# Substitutions in a nanobody against a plasmid maintenance system killer protein

A lysine projecting from a helix of the target, a bacterial plasmid maintenance system killer protein, offers a binder two kinds of chemistry: a charged tip for salt bridges and a hydrocarbon stem for packing. Here a 121-residue nanobody is varied against the surface around it. All structures and binding effects described are computed estimates, and confirming them would take experiments.

Target sequence: MPQKYKDKRTAKFAAGDRVKKFQAFERQAYKRLEILEAAPNKESLIALPSNHFEALSGDRKGQYSIRINDKWRICFEWTETENRPFNIEIVDYH

Starting binder: EVKLVESGGGLVQPGGSLRLSCAASGRGYTIDLIGWYRQTPGKQRDLVAGIISFGEKLYGDSVKGRFTISRDNTKNTVYLQMNSLKPEDTAVYYCAAMVFDALTGSEYDYWGQGTQVTVSS

Folding the sequences together gives this model.
Amino acid sequence: MPQKYKDKRTAKFAAGDRVKKFQAFERQAYKRLEILEAAPNKESLIALPSNHFEALSGDRKGQYSIRINDKWRICFEWTETENRPFNIEIVDYH
Amino acid sequence: EVKLVESGGGLVQPGGSLRLSCAASGRGYTIDLIGWYRQTPGKQRDLVAGIISFGEKLYGDSVKGRFTISRDNTKNTVYLQMNSLKPEDTAVYYCAAMVFDALTGSEYDYWGQGTQVTVSS
């Protein structure tokens, strides 16, 4: 099946390593990532208003996102069989 | 503002149990997530367990099946029952509350003082 993190930058960050591009919002990014990975199902992500959960369209059809701040989001796909996120990516949405 | 006071930490042998309590007080109409984070020296705080406002429970992968979070709304208190403790569970445990103001879009995080849990022979 698919990889947990979509890119090396996100994987490095999730492992606890410093990522310079995320430095200014590091605490907010860790918080959101941990909420994503701890969620038992997609419904719990939707139910937390600060997530601003979205189903994406266009080039990202089939993906979802939750918010880190005004500029950055976590994009991911969801396995219904294991109730886990995959292809997780921290993305600049501007 | 939300004030959080933890208790129940201490020293325990591997395989043992502890119960942490977090009493919440102060002005806050809606807490979107309340729960527990832990931190070891030199590392970021990791989510251990949380309860969101609609009752759904979140658990970190390393504690699933061993830890149980619960809430007593009449006492405004959150509990973390920690069973089958391992040396890697050694950390400072912080009670945390996230408040989200949907009108302004602002997030506010409130933290307790932390309570030490040590799992050692």
């Amino acid at each position: 099946m698919p990889q947990k993190y979509k890119d090396k930058r996100t994987a490095k960050f999730a492992a606890g390593d410093r990522v310079k591009k995320f430095q200014a919002f590091e605490r907010q990014a860790y918080k959101r990532l941990e909420i994503l990975e701890a969620a038992p199902n997609k419904e719990s992500l939707i139910a937390l208003p600060s997530n601003h959960f979205e189903a994406l369209s266009g080039d990202r059809k089939g993906q979802y996102s939750i918010r880190i701040n005004d500029k950055w989001r976590i994009c991911f796909e969801w396995t219904e069989t294991e109730n886990r996120p995959f292809n997780i990516e921290i993305v600049d949405y501007h | 503002e939300v004030k959080l006071v933890e208790s129940g930490g201490g020293l325990v042998q591997p395989g043992g149990s502890l119960r942490l309590s977090c009493a919440a007080s102060g002005r806050g109409y809606t807490i979107d997530l309340i729960g527990w984070y832990r931190q070891t020296p030199g590392k970021q705080r990791d989510l251990v367990a949380g309860i969101i406002s609609f009752g759904e429970k979140l658990y970190g992968d390393s504690v699933k099946g061993r830890f149980t979070i619960s809430r007593d709304n009449t006492k405004n208190t959150v509990y973390l029952q920690m069973n089958s403790l391992k040396p890697e569970d050694t950390a400072v445990y912080y009670c945390a509350a996230m408040v989200f103001d949907a009108l302004t879009g602002s997030e506010y995080d409130y933290w307790g003082q932390g309570t030490q849990v040590t799992v050692s022979s």

Numbering runs sequentially along each chain and follows no antibody scheme. The lysine is the target's K31, and the binder's third complementarity-determining region (CDR3) lies across it. CDR1 meets the target's L48 and P49, CDR2 reaches its S44 and A47, and the framework touches its Y30, E34 and R84. Each round makes a substitution in the parent sequence, meaning the best design so far, and only an improvement is carried forward.

## Round 1: L58T

The binder's L58, in CDR2, only grazes target residues I35, A38, A39, P40 and S44. Bearing the L58T substitution, the binder is predicted to bind less strongly than the parent sequence. The variant cannot be placed with confidence, so its contacts are unknown. Threonine is shorter and more polar, and may cover this largely nonpolar patch less well.

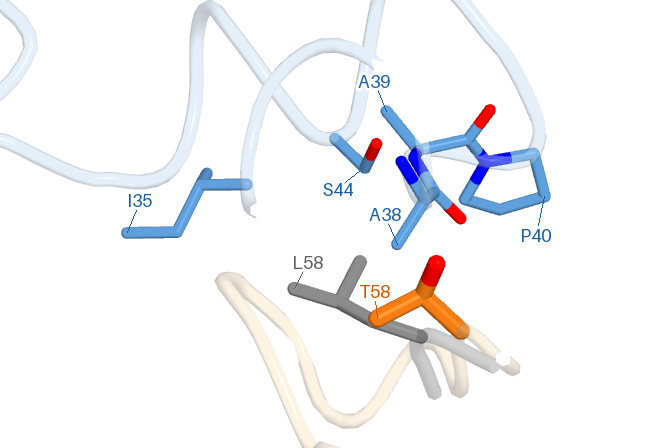
L58T is laid onto the parent pose, with the old side chain in gray, the new one in orange and target residues I35, A38, A39, P40 and S44 in blue. The close-ups each come from a single predicted structure, whose polar contacts are dashed; some don't hold up in repeat predictions, and the text doesn't count them.

## Round 2: F100I

In CDR3, the binder's F100 rests against the target's P49 and S50. With F100I, predicted affinity goes down. No reliable pose emerges, but isoleucine, which branches close to the backbone, plausibly lacks the reach of the aromatic ring.

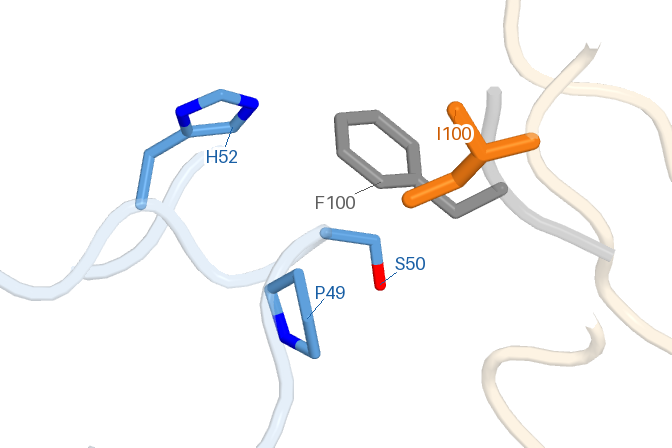
F100I is shown with target residues P49, S50 and H52.

## Round 3: I52N

The binder's I52, in CDR2, packs against the target's helical residues S44 and A47. The prediction is that I52N may render the binder far less potent at binding than the parent sequence. Its placement is uncertain. An amide is costly to remove from water unless it finds hydrogen-bond partners, and this patch probably offers too few.

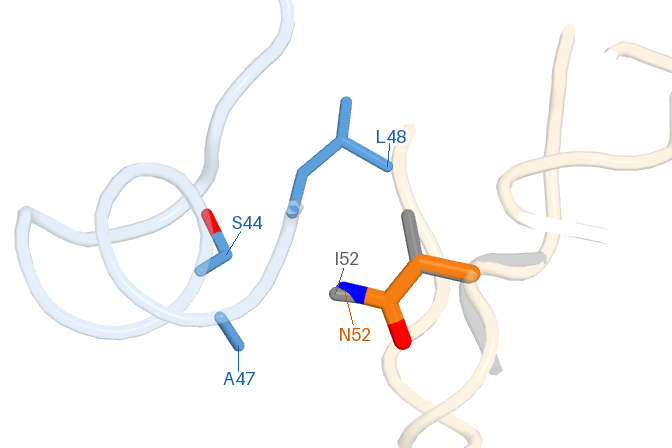
I52N is overlaid on the parent pose beside target residues S44, A47 and L48.

## Round 4: I52S

Serine now replaces the same isoleucine over the target's S44 and A47. Modelling of I52S places it far below the parent sequence. The complex is again poorly defined. Serine removes most of the side chain's hydrocarbon, so this result and the asparagine result both suggest a need for nonpolar bulk.

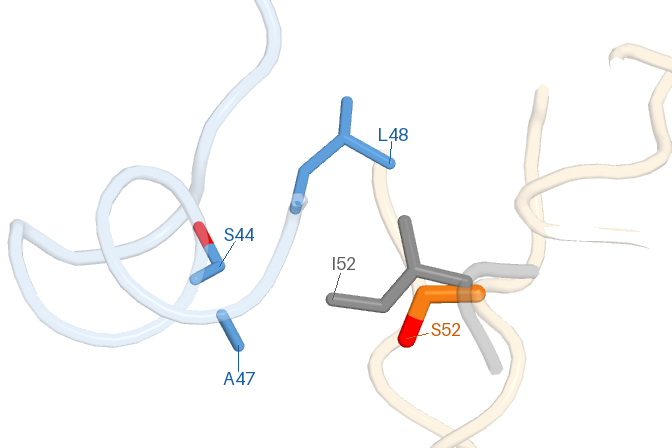
I52S is laid onto the parent pose near target residues S44, A47 and L48.

## Round 5: E107L

The binder's E107, in CDR3, forms salt bridges with the target's K31 and R32. Bearing E107L, the binder is expected to bind much less strongly. There is no dependable structure to inspect, but leucine can neither pair with a charge nor hydrogen-bond through its side chain, a likely handicap on this polar surface.

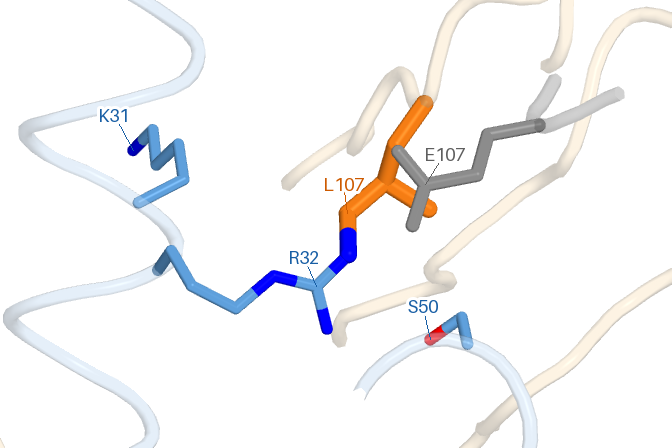
E107L appears with target residues K31, R32 and S50.

## Round 6: D109W

Another CDR3 carboxylate, D109, pairs with the target's R27 and K31. Computed affinity drops sharply with D109W. The new contacts cannot be assigned. Tryptophan both removes the charge and adds a large ring, and either change could be responsible.

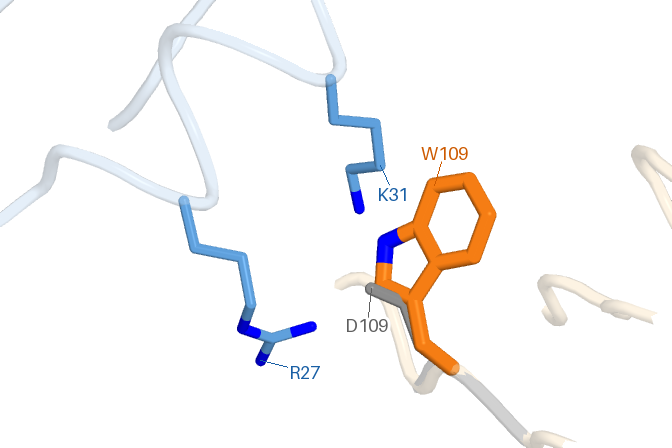
D109W is superimposed on the parent pose with target residues R27 and K31.

## Round 7: M98R

The binder's M98, in CDR3, lies against the target's K31 and I35. According to the model, M98R may leave the binder far weaker than the parent sequence. No clear binding arrangement is found. Arginine would bring a positive charge up to a lysine and a nonpolar isoleucine, probably suiting neither.

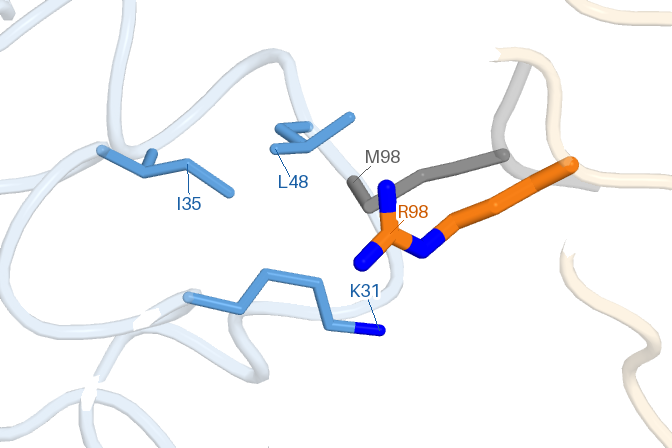
M98R is laid onto the parent pose beside target residues K31, I35 and L48.

## Round 8: M98L

Leucine, nonpolar and similar in size, takes the place of the same methionine against the target's K31 and I35. In predicted binding, M98L ranks far below the parent sequence. It too lacks a trustworthy pose. Hydrophobicity alone seems insufficient, and the flexible, unbranched methionine may fit where a forked side chain cannot.

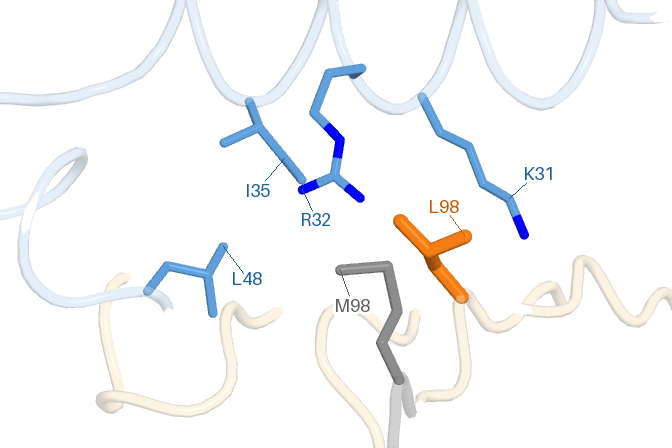
M98L is shown among target residues K31, R32, I35 and L48.

## Round 9: D32V

In CDR1, the binder's D32 sits against the target's P49. With the D32V substitution, the binder is predicted to bind much less strongly. Valine might seem a natural partner for proline, and without a reliable pose the contacts do not explain the loss. Aspartate may help to shape the binder's loop.

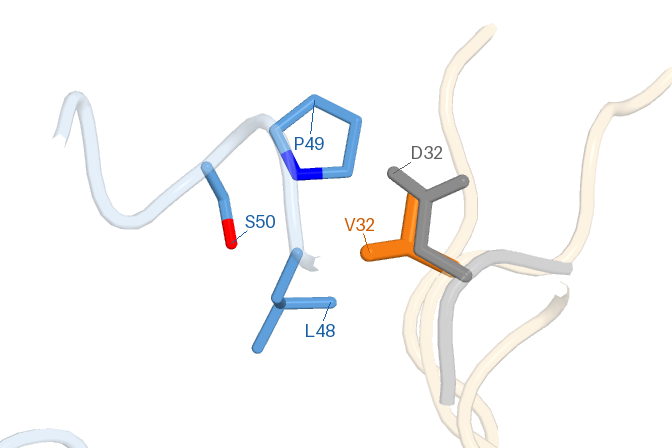
D32V is overlaid on the parent pose with target residues L48, P49 and S50.

## Round 10: L33K

The next binder residue, L33, makes a nonpolar contact with the target's L48. For L33K, modelled affinity falls steeply, and the starting design remains the parent sequence. The variant's position on the target is unresolved. A likely cost is the burial of a charge where leucine met leucine.

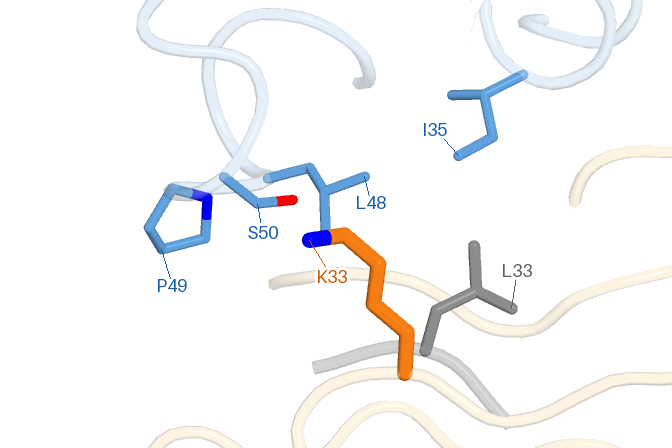
L33K is laid onto the parent pose near target residues I35, L48, P49 and S50.

## Round 11: F100R

Arginine replaces the binder's F100, whose ring covers the target's P49 and S50. The prediction is that F100R may render the binder far more potent at binding, and this variant becomes the parent sequence.

R100 keeps the packing against P49 but not against S50. Elsewhere, the binder's E107 gives up its salt bridges to the target's K31 and R32 and gains a hydrogen bond to the target's H52, while the binder's F54 eases away from the target's A47. Arginine's long stem may cover the proline while its charged tip stays in water, allowing CDR3 to settle differently. A favorable substitution can thus rearrange its neighbors, even at the expense of salt bridges.

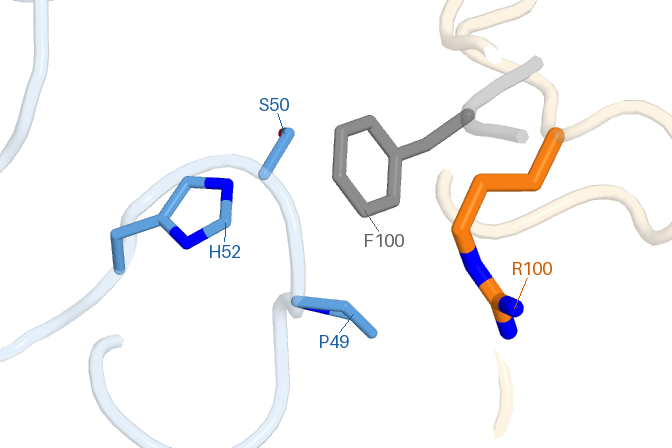
F100R appears with target residues P49, S50 and H52.

## Round 12: L58V

In the new parent sequence, the binder's L58 packs against the target's A38. Modelling places L58V far below that parent. No convincing pose results. Valine is nonpolar but, like threonine, short and branched near the backbone, which suggests that leucine's reach and shape matter here.

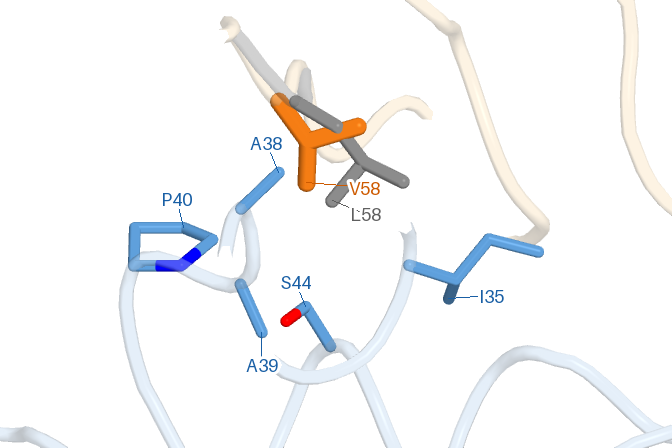
L58V is superimposed on the parent pose with target residues I35, A38, A39, P40 and S44.

## Round 13: I52L

The binder's I52 now touches the target's S44, A47 and L48. Bearing I52L, the binder is predicted to bind with about the same strength, so the parent sequence keeps isoleucine. Leucine retains the contacts with S44 and L48 and loses the one with A47. In this background, its equal nonpolar volume appears to be enough.

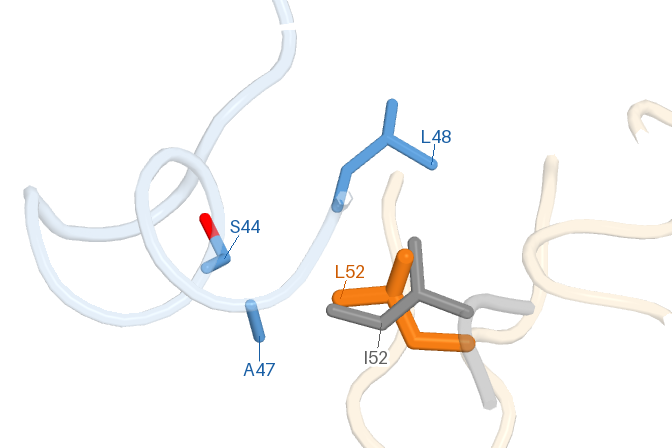
I52L is shown beside target residues S44, A47 and L48.

## Round 14: F54S

The binder's F54, in CDR2, has only brushed the target's A47 since F100R was adopted. With F54S, computed affinity goes up, and the parent sequence now carries F54S/F100R. Serine makes equally little contact with A47, so the contacts do not account for the gain. A small polar residue may suit this loop better than a large ring with little to rest on.

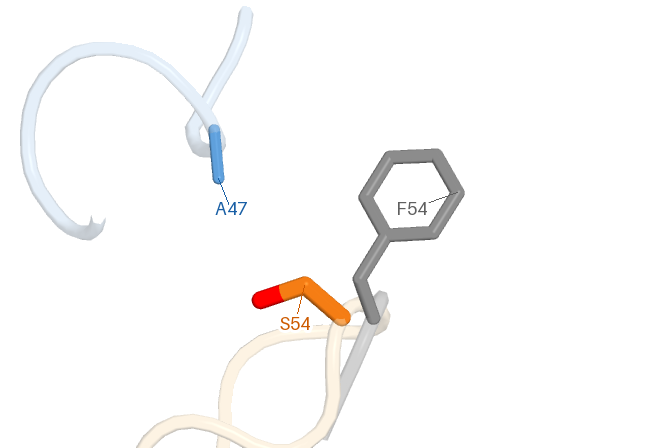
F54S is shown with target residue A47.

## Round 15: I52L

Leucine is tried again at the binder's position 52, where isoleucine in the F54S/F100R parent contacts the target's S44 and A47. This time the model suggests that I52L may leave the binder far weaker than the parent sequence. The variant has no well-defined pose. The parents in rounds 13 and 15 differ only at position 54, so the exact shape of residue 52 may matter more once the nearby ring is gone. Tolerance in one background need not transfer to another.

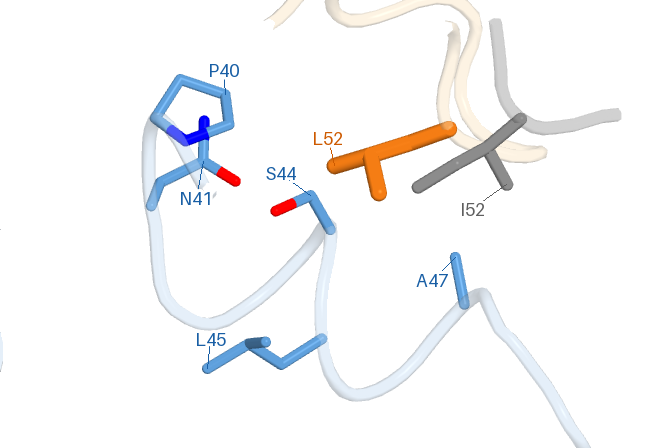
I52L is laid onto the parent pose among target residues P40, N41, S44, L45 and A47.

## Round 16: R100L

The binder's R100 lies against the target's P49. In predicted binding, R100L ranks far below the parent sequence.

Leucine scarcely reaches P49. The binder's D32 slips from the target's P49 to L48, and the binder's L33 loses its hold on L48. The binder's E107 trades its hydrogen bond to the target's H52 for a salt bridge to R32. As with isoleucine in round 2, a shorter aliphatic side chain seems unable to maintain the contact with this target loop.

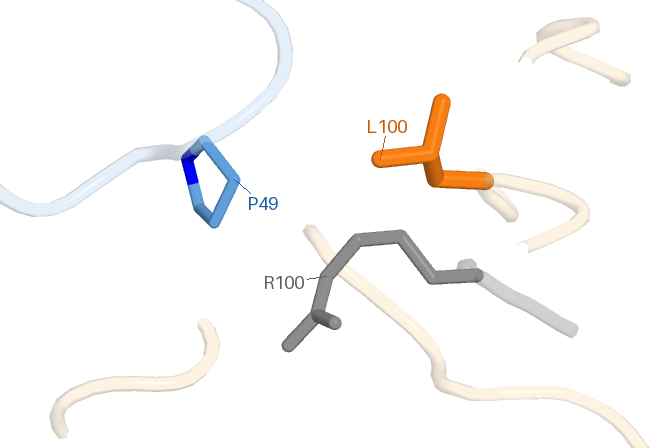
R100L appears beside target residue P49.

## Round 17: M98D

The binder's M98 still rests on the target's K31 and I35. Bearing M98D, the binder is expected to bind much less strongly.

Although aspartate could in principle pair with K31, the pose shifts and D98 lies against the target's S50. The binder's L33 and L47 both lose contact with the target's I35, and the salt bridge from binder D61 to target R84 breaks. Taken with the arginine and leucine variants, this suggests that methionine's particular nonpolar shape helps seat the binder on the helix.

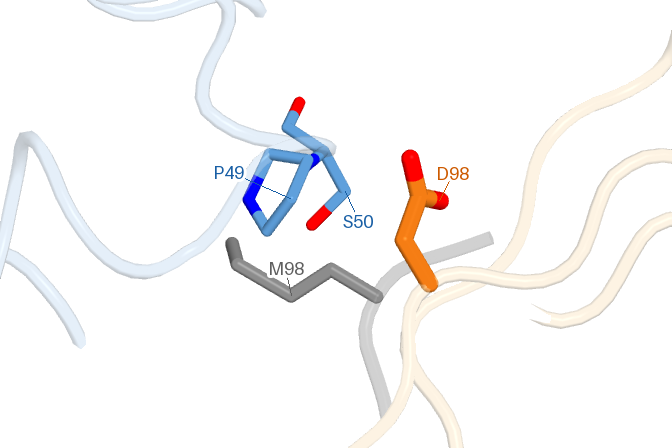
M98D is shown with the old binder laid onto the new pose, near target residues P49 and S50.

## Round 18: L58R

Arginine replaces the binder's L58, which contacts the target's A38. Predicted affinity is much lower for L58R. The model gives no firm placement. Arginine has the length that threonine and valine lack, but its bulky charged end probably fits poorly against a mostly nonpolar patch.

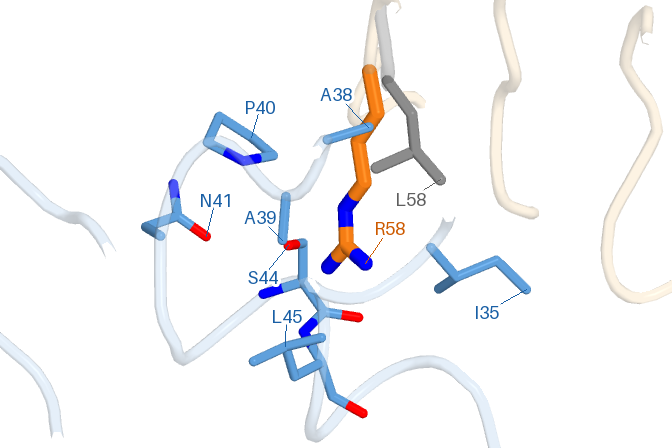
L58R is overlaid on the parent pose with target residues I35, A38, A39, P40, N41, S44 and L45.

## Round 19: I52T

Threonine, which shares isoleucine's branch point, replaces the binder's I52 over the target's S44 and A47. Modelling places I52T far below the parent sequence. Its contacts remain uncertain. Branching apparently cannot make up for a smaller, more polar side chain, in keeping with the asparagine and serine variants.

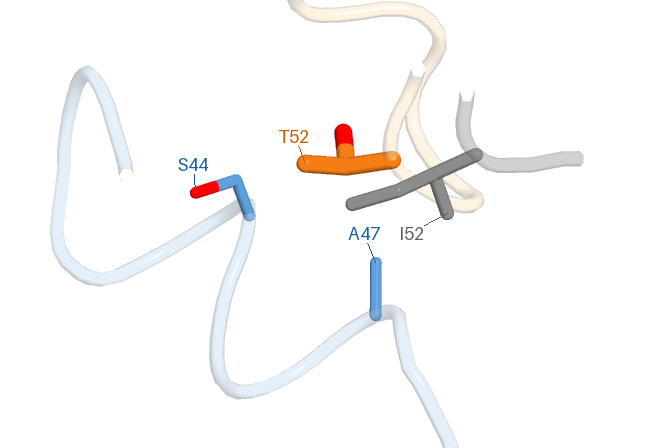
I52T is laid onto the parent pose beside target residues S44 and A47.

## What the target asks of a binder

The best design in the series is F54S/F100R. It is predicted to bind far better than the starting design, and its modelled interface is moderately confident.

Final sequence: EVKLVESGGGLVQPGGSLRLSCAASGRGYTIDLIGWYRQTPGKQRDLVAGIISSGEKLYGDSVKGRFTISRDNTKNTVYLQMNSLKPEDTAVYYCAAMVRDALTGSEYDYWGQGTQVTVSS

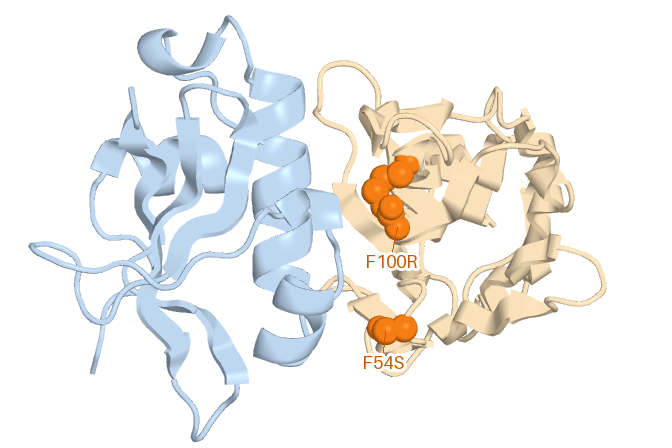
The whole final complex is shown with the target in pale blue, the binder in pale orange and the F54S/F100R side chains as orange spheres.

The predictions favor closely fitted nonpolar side chains at the center of the interface: binder M98 on target K31 and I35, binder L33 on target I35 and L48, binder I52 on target S44 and A47, and binder L58 on target A38. The framework adds contacts whose importance is untested, including L47 with the target's E34 and I35, and D61 with its R84.

Around that center, they favor polar residues. The binder's R100 and D32 meet the target's P49, its E107 hydrogen-bonds to the target's H52, and its D109 pairs with the target's K31. At binder position 54, which makes little contact once R100 is present, serine is preferred to phenylalanine.

In the binder, the predictions argue against charges at positions 33, 58 and 98, small polar residues at 52, shorter side chains at 58 and 100, and hydrophobic replacements for the acids at 32, 107 and 109. Even a conservative change to leucine is disfavored at 98, and at 52 when S54 is present, so this target appears to select for side-chain shape as well as chemical class.